# Side chains at the interface of a minibinder

The target was a DUF2513 domain-containing protein from Planctomycetaceae.

Target sequence: MKRDMNLIRELLLFYESDCSLPYPDAHDDVIAQHIIWLIEADLIAGRLADSSASGSPRFFFPIDGRVIENNGQEYNYFPLTWNGCEFIDAARDETRWNKTMSIVGGLTFEVIKTYLQTLIVQSVTGLKS

Starting minibinder: SEKEVKAMEKIRFLARTAKEMKEVKEIIEKKKGSEEYELLRKIMKESLRPLIIKVEDNIKFMRENGLDDPEDIKILKKAKKDFEELLND

Predicted starting complex, target first:
Amino acid sequence: MKRDMNLIRELLLFYESDCSLPYPDAHDDVIAQHIIWLIEADLIAGRLADSSASGSPRFFFPIDGRVIENNGQEYNYFPLTWNGCEFIDAARDETRWNKTMSIVGGLTFEVIKTYLQTLIVQSVTGLKS
Amino acid sequence: SEKEVKAMEKIRFLARTAKEMKEVKEIIEKKKGSEEYELLRKIMKESLRPLIIKVEDNIKFMRENGLDDPEDIKILKKAKKDFEELLND
Repeated sequence: MKRDMNLIRELLLFYESDCSLPYPDAHDDVIAQHIIWLIEADLIAGRLADSSASGSPRFFFPIDGRVIENNGQEYNYFPLTWNGCEFIDAARDETRWNKTMSIVGGLTFEVIKTYLQTLIVQSVTGLKS
Repeated sequence: SEKEVKAMEKIRFLARTAKEMKEVKEIIEKKKGSEEYELLRKIMKESLRPLIIKVEDNIKFMRENGLDDPEDIKILKKAKKDFEELLND
């Protein structure tokens, strides 16, 4: 399964909003895999099962079993970590996100993150790349 | 323990990232001669330095907490070597 960076952004916004935004429109197994990756990348706070270094985790849980009810639906509560907050602060701006996706969107999370941070530094310092 | 679980999560993340960054390098090298090639190379290399630091930090964390199983350290050292080879290429 390939990582979908738009889904990563949508999930982070969803959990940042305390599950008040629309739940991402993707297949349940795709969303589950992305939640596992978000926990492994330390972007959201959660627990994984089958956590051997060579194994693939198959289960994920909220740290304290927290559930949020919104619009008649219950969602596991995965709060953003500090790293998750930093990423979404960079990724929230739609113009910056669209530019990033057009240039490096097919590459890895680490490349996308680095490019977002580069654009923020340029906007603060007035330098153009 | 919770510390053990977190250390294993970092190992999986770093090992997966090393594999993915090798694929990124191959994608970028196919674009040699294009106007975006040098930008993509620069961004890839800038992303590698923090990853090397993350490997070193996780090894230190594991040693400080008695979690430094030789096979797990071997996986981290392989990921670091892979990142260093990509950085210096």

Every structure and outcome here came from prediction, not from experiment.

## 1. Val5 and Glu9

Introducing histidine in place of the binder's Val5 and asparagine in place of Glu9 raised predicted binding greatly. Valine had made no lasting contact, while histidine grazed target Leu48. Position 9 shifted from Leu48 to target Glu40, so removing a negative charge near that acid may have helped, though the mutations weren't separated. This became our reference, the design to build on and compare against.

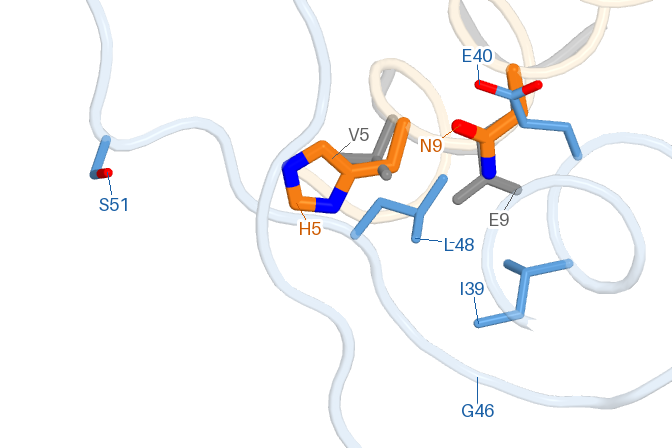
Histidine in place of Val5 and asparagine in place of Glu9 near target Glu40 and Leu48, with old side chains gray, new ones orange and target residues blue. Here and below, any dashes link polar atoms that lie close in one sampled model; the text follows the consensus of the predictions, so the two can differ.

## 2. Ile43, Glu46 and Arg49

With valine in place of Ile43 and lysines in place of Glu46 and Arg49, the binder was expected to bind less tightly. Lys46 met target Thr114, and position 49 stayed off the interface. The shorter Val43 lost target Val111, perhaps loosening a hydrophobic patch. We kept the reference.

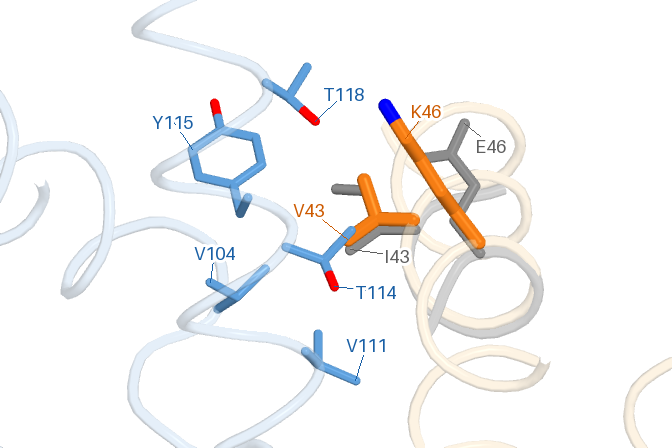
Valine in place of Ile43 and lysine in place of Glu46, near target Val111, Thr114 and Tyr115.

## 3. Asn9, Arg12 and Val24

Lysine in place of Asn9, aspartate in place of Arg12 and glutamate in place of Val24, versus the reference: far weaker, by prediction. Glu24 gained hydrogen bonds to target Thr108, but Lys9 only skimmed the surface. Position 12 traded target Glu40, Gly55 and Pro57 for a salt bridge with Arg58. Those losses probably outweighed the gains.

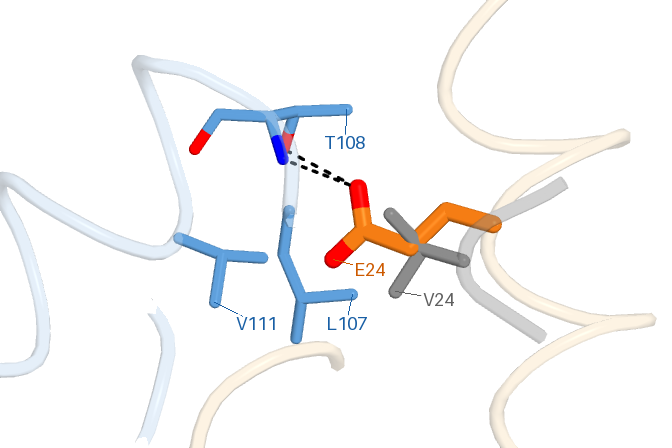
Glutamate in place of Val24, near target Leu107, Thr108 and Val111.

## 4. Leu51

Next came alanine in place of Leu51, and this binder was predicted to bind far more weakly than the reference. Leucine had rested against target Glu110, which alanine no longer reached. Remember that glutamate has a hydrocarbon stem, and covering it may have been leucine's contribution.

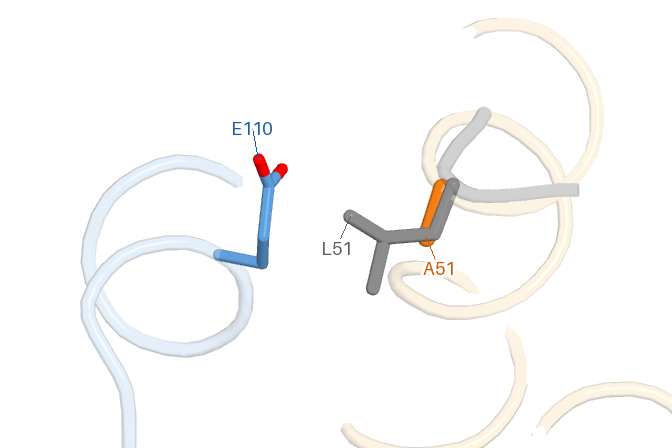
Alanine in place of Leu51, near target Glu110.

## 5. Asn9, Glu20 and Ile27

In the variant with threonine in place of Asn9, aspartate in place of Glu20 and valine in place of Ile27, modelled binding was much weaker than in the reference. Yet each position kept its target partner: Glu40, Arg3 and Leu107, respectively. Binder Phe13 did lose target Glu110, but the contacts didn't readily explain so large a drop.

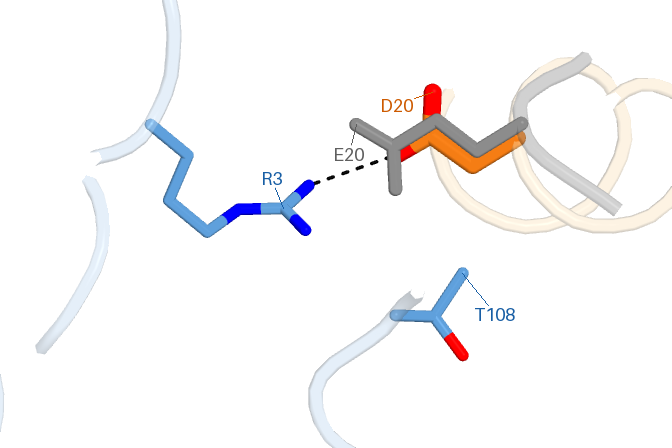
Aspartate in place of Glu20, near target Arg3 and Thr108.

## 6. Glu20 and Ser47

Introducing glutamine in place of Glu20 and alanine in place of Ser47 lowered predicted binding sharply. Glu20 had formed a salt bridge with target Arg3, and Ser47 had touched target Glu110. Losing the charge pair was a plausible cause, but the variant couldn't be placed reliably on the target, so its contacts remained unknown.

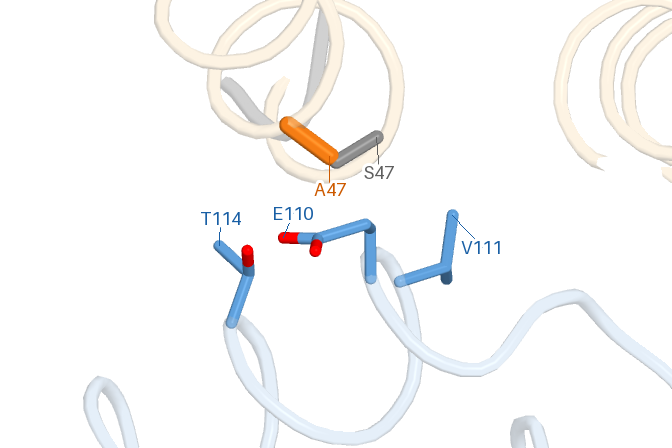
Alanine in place of Ser47, near target Glu110, Val111 and Thr114.

## 7. Val24

With aspartate in place of Val24, the binder was expected to bind much more tightly. Like valine, aspartate lay against target Leu107 and Thr108, but it also hydrogen-bonded to the threonine's backbone and side chain. That loop apparently suited a carboxylate. Glutamate had bonded similarly in step 3, where its extra length or the accompanying mutations may have cancelled the benefit. Asp24 joined the reference.

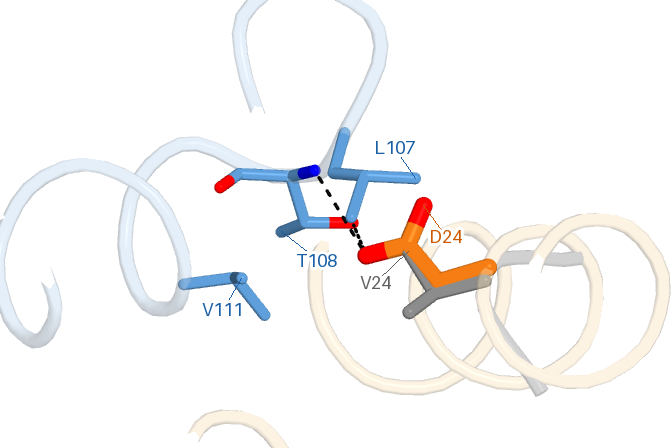
Aspartate in place of Val24, near target Leu107 and Thr108.

## 8. Leu40

Arginine in place of Leu40, versus the reference: about equivalent in predicted binding. Leucine had only brushed target Ile103, Val104 and Leu107, while arginine hydrogen-bonded to the backbone of Ile103. Perhaps that bond just repaid the cost of immobilizing a flexible side chain. Leu40 stayed.

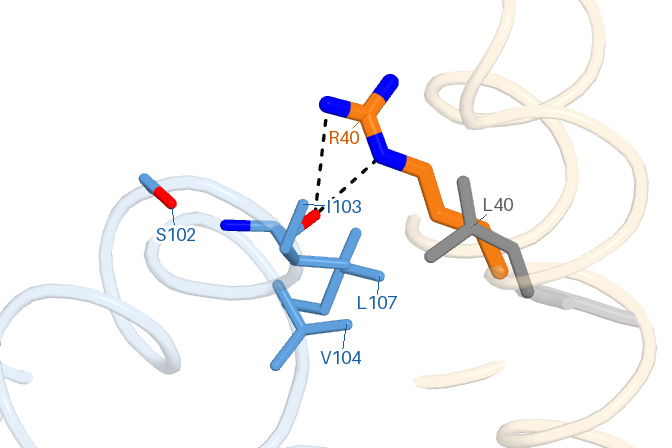
Arginine in place of Leu40, near target Ile103, Val104 and Leu107.

## 9. His5, Phe13 and Glu46

This step evaluated asparagine in place of His5, tyrosine in place of Phe13 and methionine in place of Glu46. The binder was predicted to bind more strongly than the reference.

Position 5 exchanged contact with target Arg47 for a hydrogen bond to the backbone of Leu48. Tyr13 kept a ring against target Ala41 and added a hydrogen bond to Glu110. Met46 settled onto target Thr114, which glutamate had scarcely reached. Any of these could have helped, and all were carried forward.

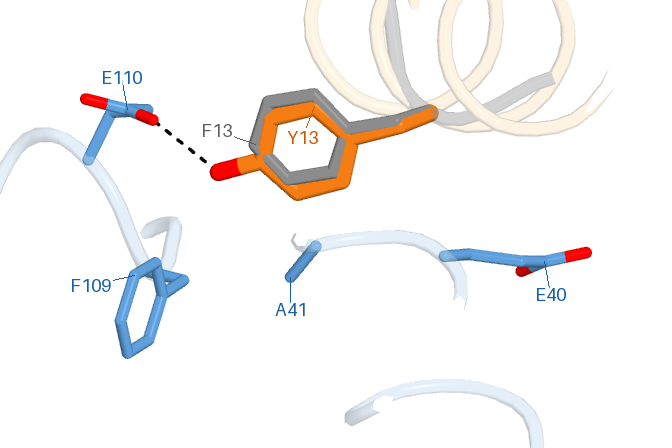
Tyrosine in place of Phe13, near target Glu40, Ala41 and Glu110.

## 10. Asn5

In the variant with tyrosine in place of Asn5, computed binding was weaker than in the reference. The ring leaned on target Arg47, but the hydrogen bond to Leu48 disappeared, and binder Ile11 and Arg12 lost target Ala53. A small amide seemed to fit this loop better, and Asn5 stayed.

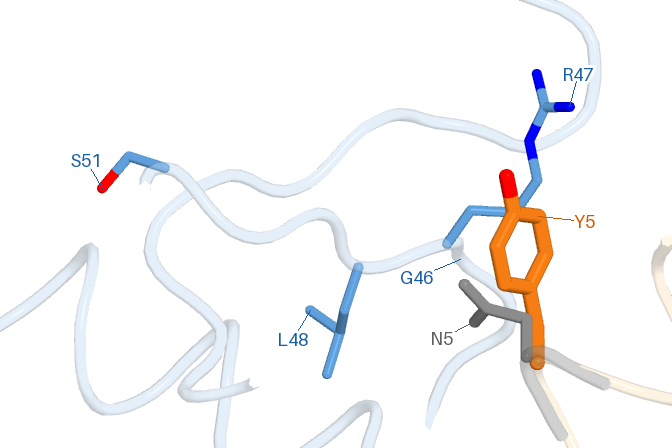
Tyrosine in place of Asn5, near target Arg47 and Leu48.

## 11. Asn5, Asn9 and Lys42

Introducing glutamates in place of Asn5 and Lys42, and phenylalanine in place of Asn9, lowered predicted binding. Glu5 swapped the backbone bond for a salt bridge with target Arg47, position 9 moved from target Glu40 to Leu48, and position 42 remained out of contact. Binder Met8 and Ile11 let go of the target loop around Ala53, possibly costing more than the bridge returned.

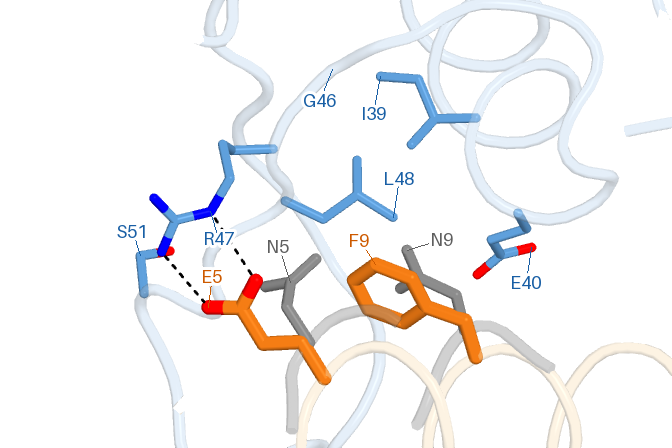
Glutamate in place of Asn5 and phenylalanine in place of Asn9, near target Glu40, Arg47 and Leu48.

## 12. Asn9 and Asp72

With arginine in place of Asn9 and leucine in place of Asp72, the binder was expected to bind less tightly. You might have pictured arginine pairing with target Glu40, but it left that residue for Ile39 and Leu48. Position 72 lost its faint touch on target Ala53, and binder Met8 and Ile11 again lost that loop, perhaps displaced by the bulk at position 9.

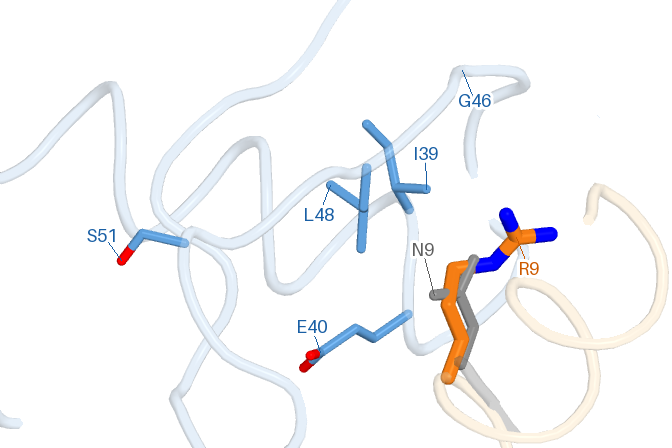
Arginine in place of Asn9, near target Ile39, Glu40 and Leu48.

## 13. Arg12 and Leu51

Proline in place of Arg12 and arginine in place of Leu51, versus the reference: weaker, as modelled. Arg12 had formed a salt bridge with target Glu40 and hydrogen bonds to the backbone of Ser51 and Ser52. Proline offered neither, and may also have strained the helix. Arg51 added a salt bridge to target Glu110, but the pair still fell short.

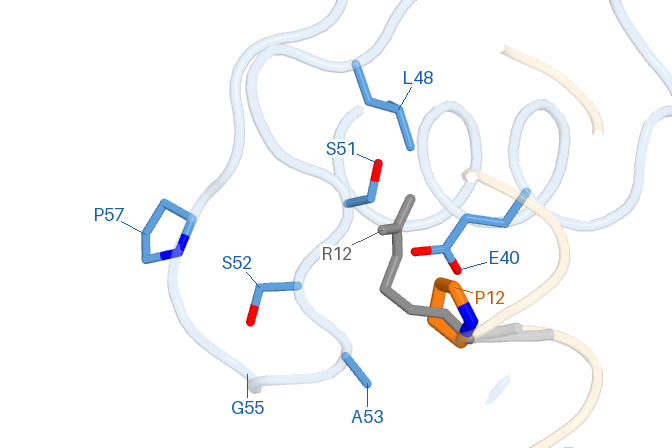
Proline in place of Arg12, near target Glu40, Ser51 and Ser52.

## 14. Leu40 and Leu51

Then came lysines in place of Leu40 and Leu51, and this binder was predicted to bind more weakly than the reference. Lys40 made fuller contact with target Leu107. Lys51 paired with target Glu110 but also approached Lys113, where like charges may have repelled. Binder Asp24 lost its hydrogen bond to the side chain of target Thr108, another possible cost.

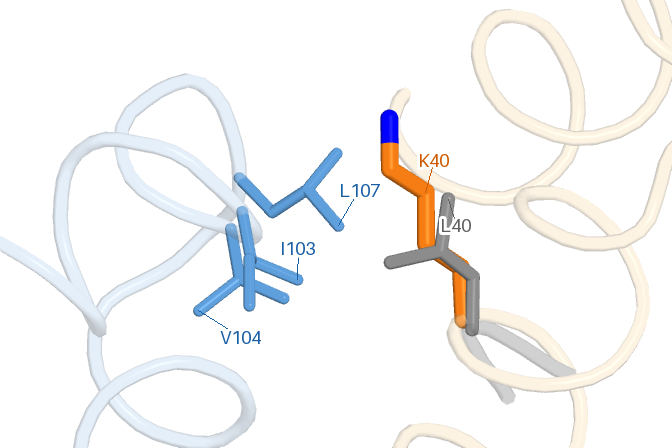
Lysine in place of Leu40, near target Ile103, Val104 and Leu107.

## 15. Asn9, Lys31 and Lys77

In the variant with phenylalanine in place of Asn9, leucine in place of Lys31 and glutamate in place of Lys77, predicted binding was far weaker than in the reference. As in step 11, Phe9 turned to target Leu48, and binder Met8 and Ile11 lost target Ala53. Positions 31 and 77 had no stable target contact before or after, leaving the size of the drop unexplained.

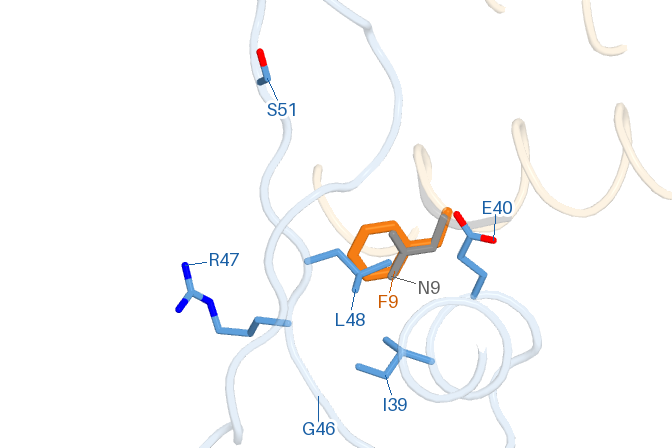
Phenylalanine in place of Asn9, near target Ile39, Glu40 and Leu48.

## 16. Arg16, Leu40 and Leu51

Introducing glutamine in place of Arg16, valine in place of Leu40 and phenylalanine in place of Leu51 lowered computed binding greatly. Val40 met target Val104, and Phe51 stayed against target Glu110. Gln16, however, gave up the salt bridge to target Glu40, and binder Asn5 and Met8 lost their loop contacts. The missing bridge was a likely contributor, though no variant isolated it.

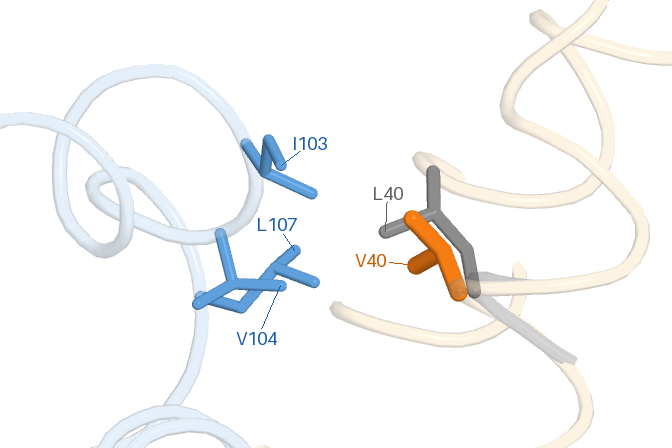
Valine in place of Leu40, near target Ile103, Val104 and Leu107.

## 17. Asn9, Ile11 and Tyr13

With methionine in place of Asn9, valine in place of Ile11 and histidine in place of Tyr13, the binder was expected to bind less tightly. Met9 kept target Glu40 and added Ile39 and Leu48. His13 still hydrogen-bonded to target Glu110 but no longer lay against it. Val11 and binder Arg12 both lost target Ala53, again suggesting a looser hold on that loop.

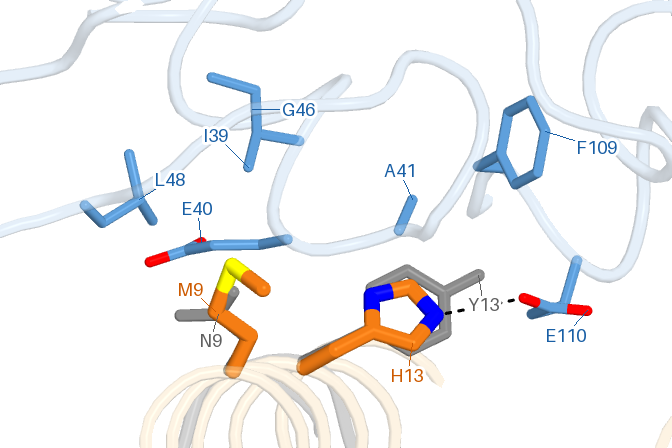
Methionine in place of Asn9 and histidine in place of Tyr13, near target Glu40, Leu48 and Glu110.

## 18. Asn5

Isoleucine in place of Asn5, versus the reference: weaker, by prediction. Isoleucine merely grazed target Leu48, and its hydrocarbon side chain couldn't replace asparagine's hydrogen bond. Binder Met8 and Ile11 lost their loop contacts too, so that bond may have helped seat this end of the helix.

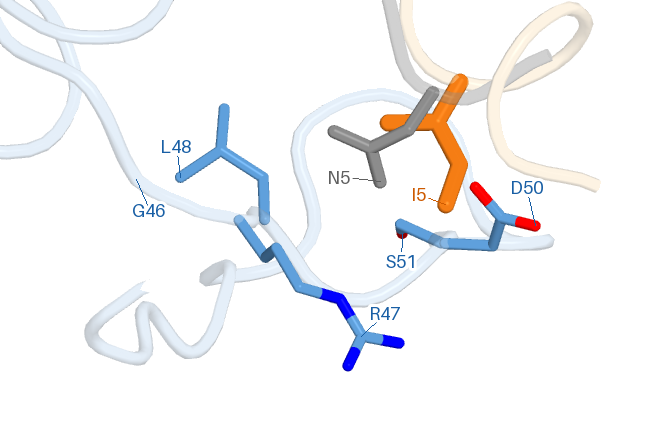
Isoleucine in place of Asn5, near target Arg47 and Leu48.

## What the predictions favored

The best design was the one from step 9, predicted to bind far better than the start. It differed from the start by Asn5, Asn9, Tyr13, Asp24 and Met46.

Final sequence: SEKENKAMNKIRYLARTAKEMKEDKEIIEKKKGSEEYELLRKIMKMSLRPLIIKVEDNIKFMRENGLDDPEDIKILKKAKKDFEELLND

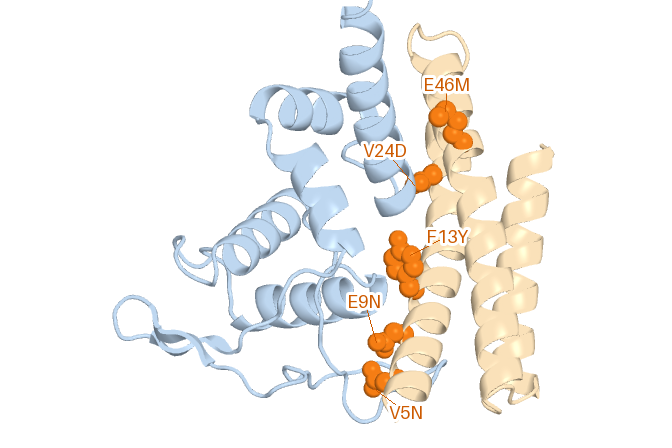
The final complex, with the target pale blue, the binder pale orange and side chains that differ from the start as orange spheres.

So what did this target want? Along the binder's first helix, the predictions favored well-placed polar groups. The clearest cases, each tested by single mutations, were Asp24 at target Thr108 and Asn5 at the backbone of target Leu48. Combined mutations pointed to a small, neutral Asn9 and positive Arg12 and Arg16 around target Glu40, an aromatic Tyr13 hydrogen-bonding to target Glu110, and an acidic Glu20 opposite target Arg3.

On the second helix, they favored hydrophobic side chains: Leu51 against target Glu110 and, less certainly, Ile43 and Met46 around target Thr114. Binder position 40 tolerated either leucine or arginine.

The predictions argued against trimming Leu51 to alanine or putting tyrosine or isoleucine at position 5. More tentatively, they disfavored bulk at position 9 and the loss of Arg12, Arg16 or Glu20. And new salt bridges did not rescue designs that gave up hydrogen bonds to the target's loops.